Designing a minibinder against CinA type S

The target is the C-terminal domain of CinA type S from Klebsiella pneumoniae.

Target sequence: MTDSELMQLSEKIGRALKARGATVTTAESCTGGWIAKAITDIAGSSAWFERGFVTYSNEAKSQMIGVSEATLRDNGAVSEPVVVEMAIGALRAARADYAISVAASPGRMAAASKSRSARYGSASPA

Starting binder sequence: MRDVEEQIAVIAVRGSNTPTGVTVSIDEDGEPRFSPVGGDRVRDAFDEEDREILEALARLAHR

Structure prediction before any mutation:
């Protein structure tokens, strides 16, 4: 996505939220807060974006937006159950109408084939 | 250099009783795809007015 397309998208989000009198919040892990940055690049965005959460550590996720420690332990931070709890927790903490949560793993290696059991799951079990 | 290998995004919408969430991805054609969270139907998660906002947020999350 180009910077121009990103700006247009953020403007569209702002117009739609403003028209409804609605707000959005964010909960971001390992993104550097770029979603909140994209939203706030729009002039007047304080009308629909009052706050966002950048929660890198598991403790921050639990303390700031109420992600369950058990969910973090059982699933890892970059997992659907955790990101679901981040969204719901941010929604409640910000008293917003919409919440977007994102967790990303930094690109160390594009080894998706290794994690798809290409070698271990399909190898001779015996 | 700062390629994100894997990203999970969820959008939650404030409901009258319980927040409703959807897992969000972008397909090969650049279209948002929503999967329900917690077993509820995606269509129950948002109405047509929410759709414009949800689609735009989904694209933002997966830029």
């Amino acid at each position: 996505m180009t910077d121009s397309e990103l700006m247009q998208l953020s403007e569209k989000i702002g117009r739609a939220l403003k028209a409804r009198g609605a707000t959005v919040t964010t909960a971001e892990s390992c993104t550097g807060g770029w979603i909140a940055k994209a939203i706030t690049d729009i002039a007047g965005s304080s009308a629909w974006f009052e706050r966002g959460f950048v929660t890198y550590s598991n403790e921050a996720k639990s303390q700031m937006i109420g992600v369950s420690e058990a969910t973090l332990r059982d699933n890892g931070a970059v997992s659907e159950p955790v990101v679901v709890e981040m969204a719901i927790g941010a929604l409640r903490a910000a008293r917003a109408d919409y919440a977007i949560s994102v967790a990303a793993s930094p690109g160390r290696m594009a080894a998706a084939s290794k994690s798809r059991s290409a070698r271990y799951g399909s190898a001779s079990p015996a | 250099m700062r390629d994100v290998e894997e990203q999970i995004a969820v959008i939650a919408v404030r409901g009258s009783n319980t927040p409703t969430g959807v897992t969000v991805s972008i397909d090969e054609d650049g279209e948002p795809r929503f999967s329900p969270v917690g077993g509820d139907r995606v269509r129950d998660a948002f109405d047509e007015e929410d759709r414009e906002i949800l689609e735009a947020l989904a694209r933002l999350a997966h830029r």

All structures and binding outcomes here come from computation, and none from measurement.

1. What does R59Y do in the binder's helix? Computed binding stays about level, so the starting design remains the incumbent, the best design so far. Arginine and tyrosine both rest against the target's L9, which suggests that either an aliphatic stem or a ring can cover this leucine.

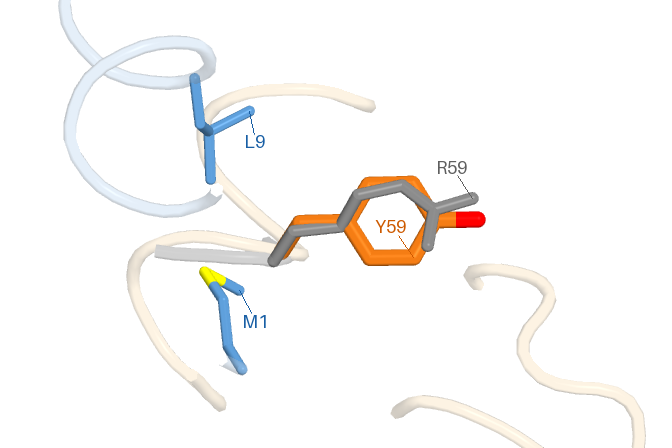
R59Y near the target's M1 and L9, with the old side chain gray, the new one orange and target residues blue, as in all close-ups. Throughout, dashed lines are the polar contacts of just the one model drawn; the description keeps to bonds found in a majority of the models.

2. How does T23S/D47G compare? It roughly ties with the incumbent in the prediction and is not kept. Serine retains threonine's hydroxyl and its hydrogen bond to the target's E80. The binder's D47 only grazed the target's R20, so glycine probably has little to lose there.

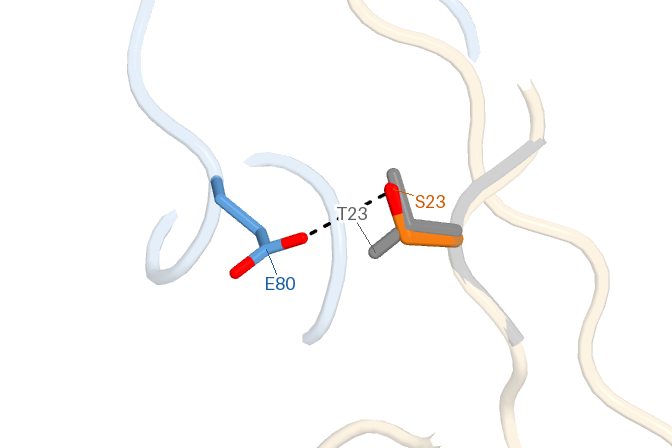
T23S beside the target's E80.

3. What happens with L54M/R63Q? Computed binding goes up, and this variant becomes the incumbent. Methionine, like leucine, just brushes the target's Y98. At the binder's C-terminus, glutamine stays against the target's M1 and L6, leaves W34 and donates a hydrogen bond to M1's backbone. That bond may help, but neither change is tried alone.

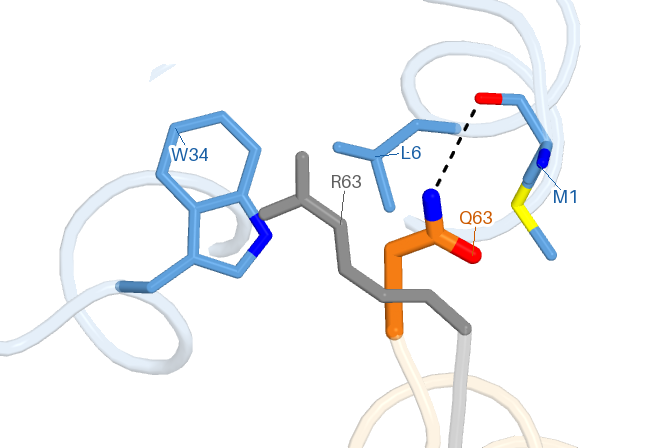
R63Q with the target's M1, L6 and W34.

4. Where does A9Q/R14H land? It comes out behind in the prediction and is dropped. Binder position 9 hardly meets the target either way. H14 touches the target's L91 and keeps a backbone hydrogen bond with D97, but lacks arginine's salt bridge to D97 and its bond to A96's backbone. The shorter, mostly neutral side chain is a plausible cause, though A9Q may contribute.

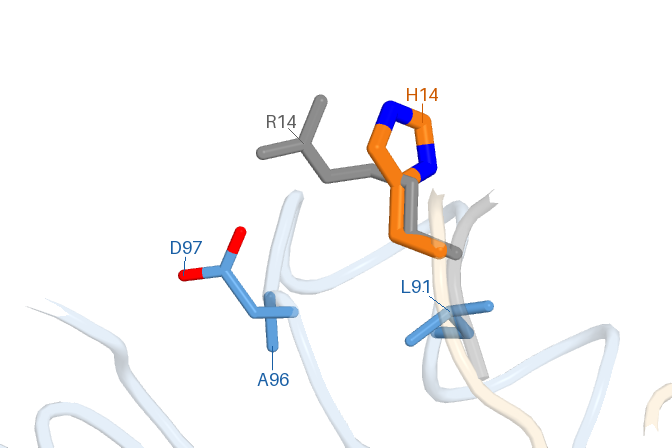
R14H with the target's L91, A96 and D97.

5. What is the effect of I8N in the binder's first strand? Computed binding goes down. Isoleucine lay across the target's V78, S79, E80 and V83. Asparagine keeps the backbone pairing with A103 and adds a hydrogen bond to V78's backbone, but retains only V83 from that packing. A polar bond seems a poor trade for hydrophobic coverage here.

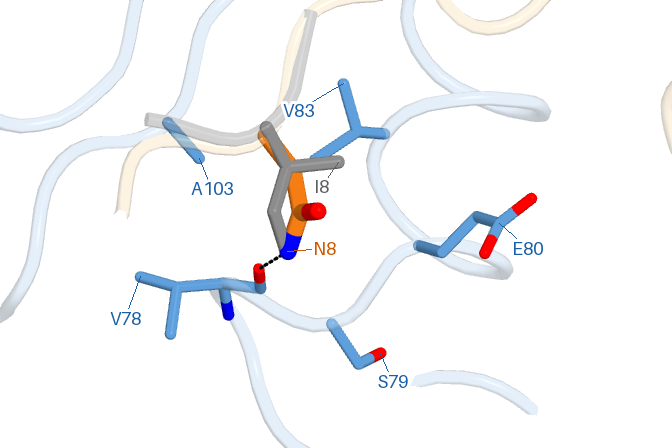
I8N among the target's V78, S79, E80, V83 and A103.

6. How does D3E fare near the binder's N-terminus? The variant scores below the incumbent. Aspartate skimmed the target's P106, and glutamate, with the same charge and a longer reach, finds no lasting partner. So small a difference in contacts does not explain the result.

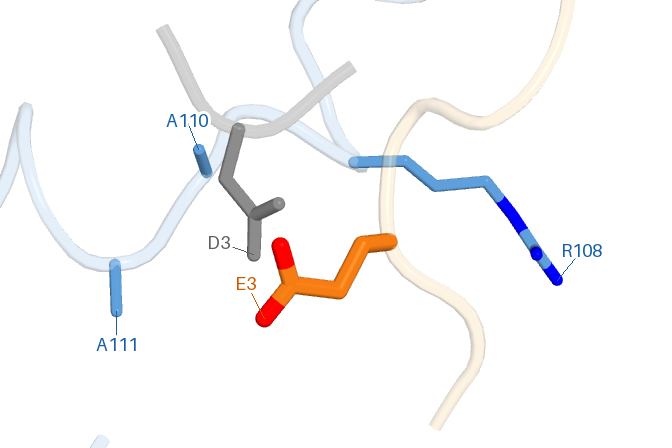
D3E, with the old binder overlaid on the new pose, near the target's R108, A110 and A111.

7. What about I8L/V10I, both in the first strand? This pair falls behind in the prediction. Leucine loses isoleucine's contact with the target's E80, while I10 meets the target's V83, V84 and A87 just as valine did. Backbone pairing survives at both positions. Side-chain shape may matter as well as hydrophobicity, though the cost cannot be assigned to either change.

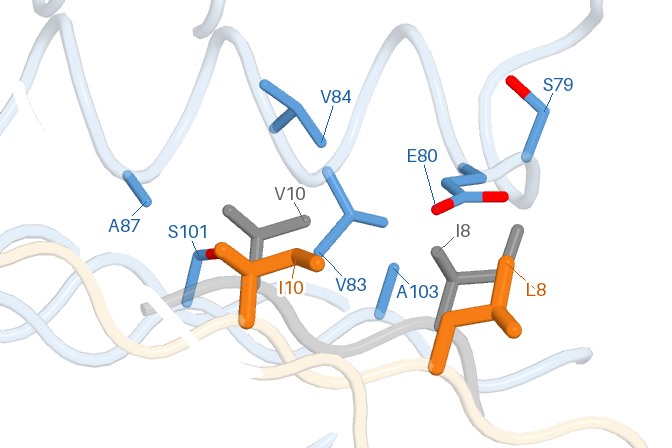
I8L/V10I with the target's S79, E80, V83, V84, A87, S101 and A103.

8. What comes of R14Q/A61G? Computed binding drops. Like histidine, glutamine forfeits the salt bridge to the target's D97 and the hydrogen bond to A96. Glycine also removes the methyl group that sat against the target's I100, and it tends to loosen helices. Either change could be responsible, but both replacements of the binder's R14 are consistent with a preference for arginine.

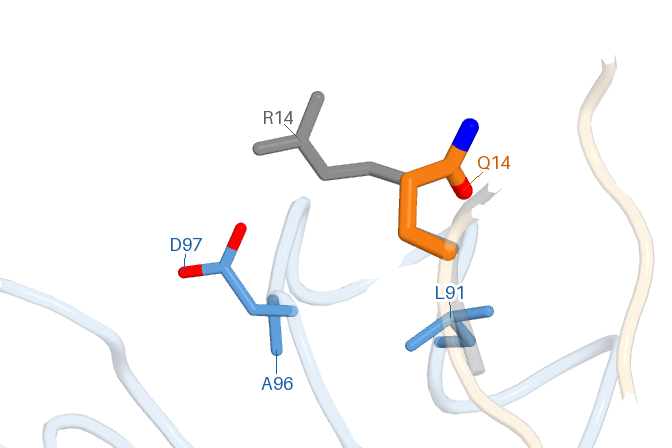
R14Q with the target's L91, A96 and D97.

9. Does A45V, in a binder loop, make a difference? It comes out ahead in the prediction and joins L54M/R63Q in the incumbent. Neither alanine nor valine holds a contact with the target, so the interface offers no explanation. An effect on the binder's own loop is conceivable.

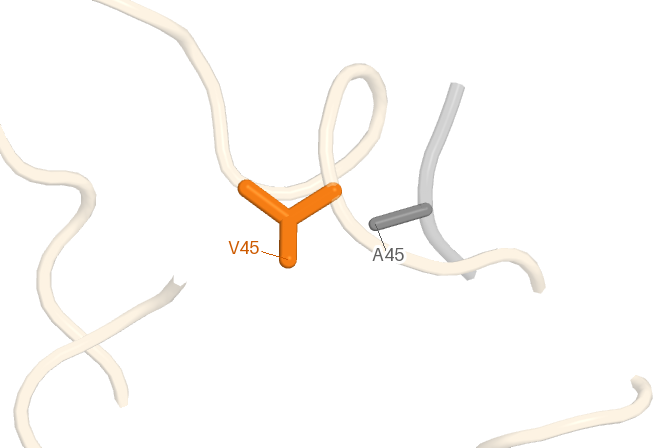
A45V, with no target residue close enough to draw.

10. How does E6P/L57Y perform? Computed binding is essentially unchanged, and the incumbent stays. Proline, which has no amide hydrogen, loses the backbone bond to the target's S105. Tyrosine meets the target's I13, V24, Y98 and I100 as leucine did, but the binder's D50 and I53 lose their hold on Y98. The changes may each be tolerated, or may offset one another.

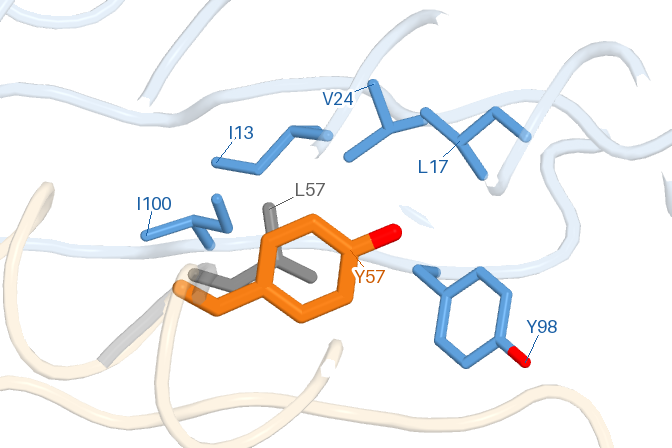
L57Y among the target's I13, L17, V24, Y98 and I100.

11. What follows from Q7L/T23R? The variant scores above the incumbent and replaces it. Glutamine touched the target's V102, whereas leucine also reaches W34 and A104, a nonpolar surface suited to it. Arginine turns a contact with the target's E80 into a salt bridge. The binder's Q63 also gains a hydrogen bond to the backbone of the target's W34. Both changes make chemical sense, but their shares are unknown.

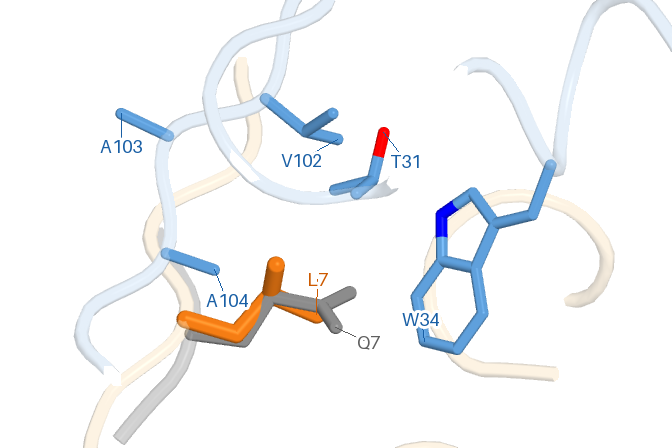
Q7L with the target's T31, W34, V102, A103 and A104.

12. And E6G? Computed binding rises, and the change is carried forward. Glycine gives up glutamate's backbone hydrogen bonds with the target's S105 and only skims that region. Elsewhere, the binder's R41 gains a salt bridge to the target's E85, and the binder's V42 settles against the target's I88. Added flexibility may let the binder seat differently. As with E6P, losing the S105 pairing brings no evident penalty.

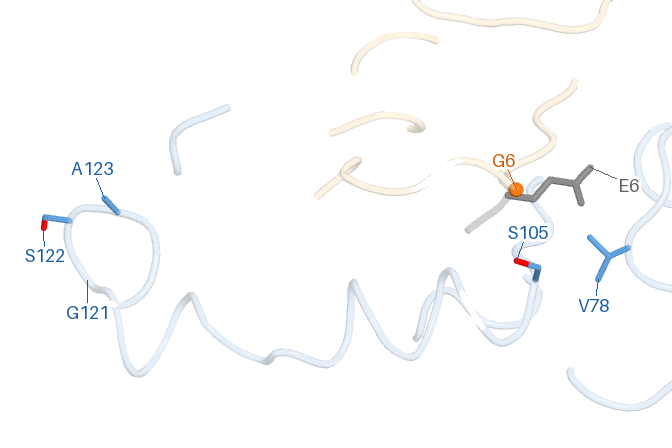
E6G near the target's V78, S105, G121, S122 and A123.

13. What does I11D do in the first strand? Computed binding goes down sharply. Isoleucine rested on the target's I100, while aspartate has no stable contact and the binder shifts position. The binder's I8 loses its backbone pairing with the target's A103, and the binder's V10 leaves the target's V83. A charge at this hydrophobic site probably unsettles the wider strand pairing, which new contacts elsewhere fail to offset.

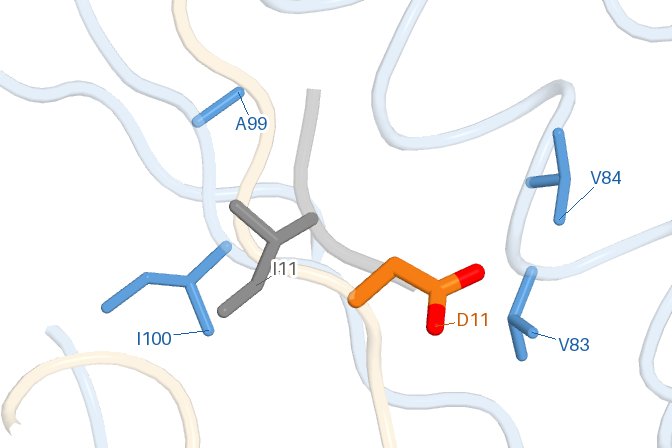
I11D with the target's V83, V84, A99 and I100.

14. Where does G21P, in the second strand, leave the design? It ends up behind the incumbent in the prediction. Proline adds a contact with the target's V84 that glycine lacked, but the binder's R41 and V42 lose the target's E85 and I88. The rigid ring may distort the strand and displace the nearby loop.

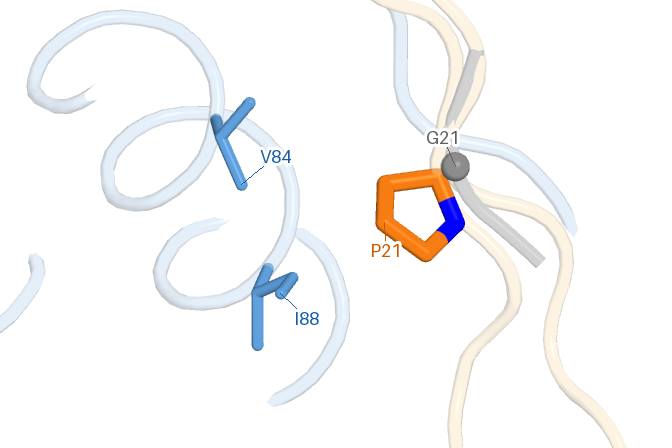
G21P near the target's V84 and I88.

15. How does the loop change G38D turn out? It scores below the incumbent. Neither residue engages the target, yet the binder's R41 and V42 again come away from the target's E85 and I88. Glycine may permit a loop shape that aspartate adopts less readily.

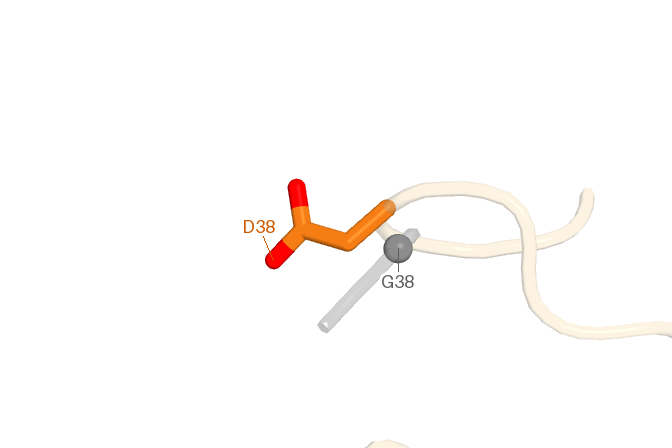
G38D, with no target residue near enough to show.

16. What happens with V4I/R41A? Computed binding declines. Binder position 4 stays clear of the target with either side chain. Alanine cannot reproduce arginine's salt bridge to the target's E85 or its contact with I88, and the binder's V42 loses I88 too. This points toward R41A, although V4I is not ruled out.

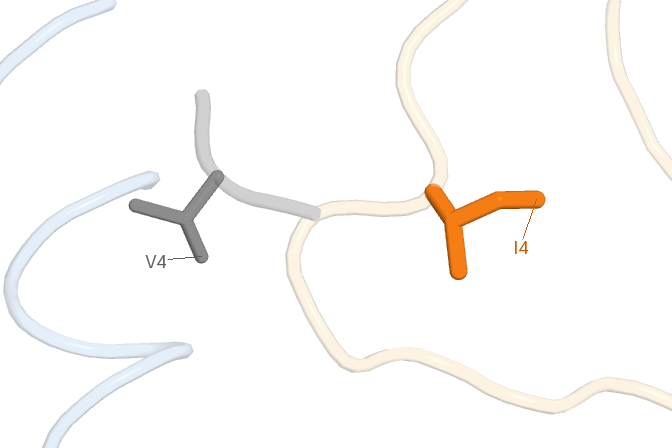
V4I, with the old binder overlaid on the new pose and no target residue in drawing range.

17. What does P19I bring to its binder loop? The variant comes out behind in the prediction. Proline only grazed the target's L91, whereas isoleucine lies against I88, L91 and R92. However, the binder's R41 and V42 lose the target's E85 and I88. Isoleucine may compete for that surface, so extra local contact need not improve the whole interface.

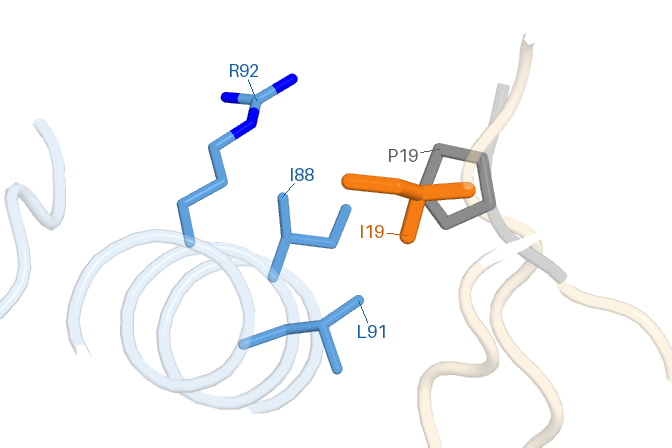
P19I against the target's I88, L91 and R92.

18. How does V10I/P19I compare with the incumbent? Computed binding is lower. I10 preserves valine's contacts with the target's V83, V84, A87 and S101, and I19 again covers I88, L91 and R92, with the binder's R41 and V42 disengaged. Since P19I is unfavorable alone, this says little about V10I except that it does not rescue the variant.

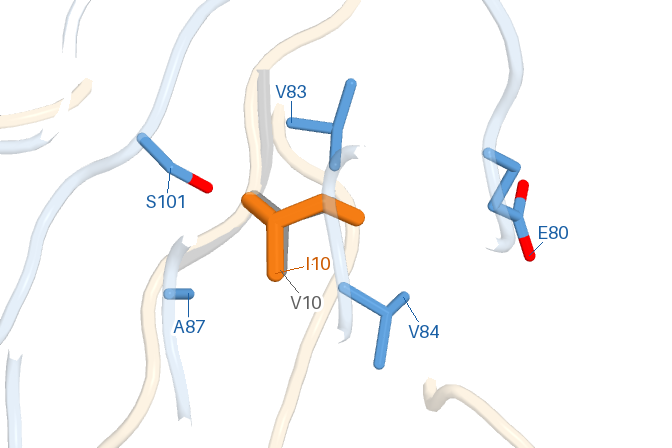
V10I with the target's E80, V83, V84, A87 and S101.

The best design is the variant from trial 12, carrying E6G/Q7L/T23R/A45V/L54M/R63Q. It scores far above the starting design, and its interface is predicted with confidence.

Final binder sequence: MRDVEGLIAVIAVRGSNTPTGVRVSIDEDGEPRFSPVGGDRVRDVFDEEDREIMEALARLAHQ

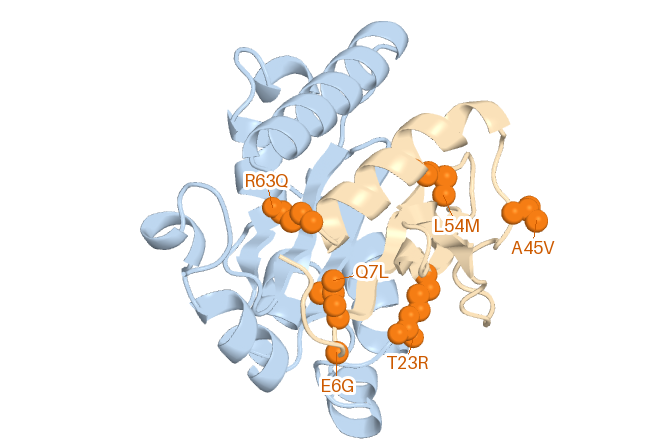
The final complex, with the target pale blue, the binder pale orange and side chains that differ from the start as orange spheres.

The predictions favor a binder strand that pairs with the target's backbone at D97, A99, S101 and A103 and presents hydrophobic side chains. The best supported are the binder's I8 against the target's V78 and V83, and the binder's I11 against the target's I100. Binder residues L7 and V10 extend that surface. The helix covers the target's L9, I13 and L17 through binder residues I53, L57 and L60, while the binder's D50 bonds to the target's R20 and Y98, though most of these positions go untested.

Around this core, the predictions favor arginines at binder positions 14, 23 and 41, facing the target's D97, E80 and E85, with the caveat that each was varied only alongside another change. They also favor binder G6 and V45, for less certain reasons. They argue against a polar side chain at binder position 8 and, above all, a negative charge at 11. They also discourage replacing the binder's P19, G21 or G38, where every change tried costs the loop's contacts with the target's E85 and I88.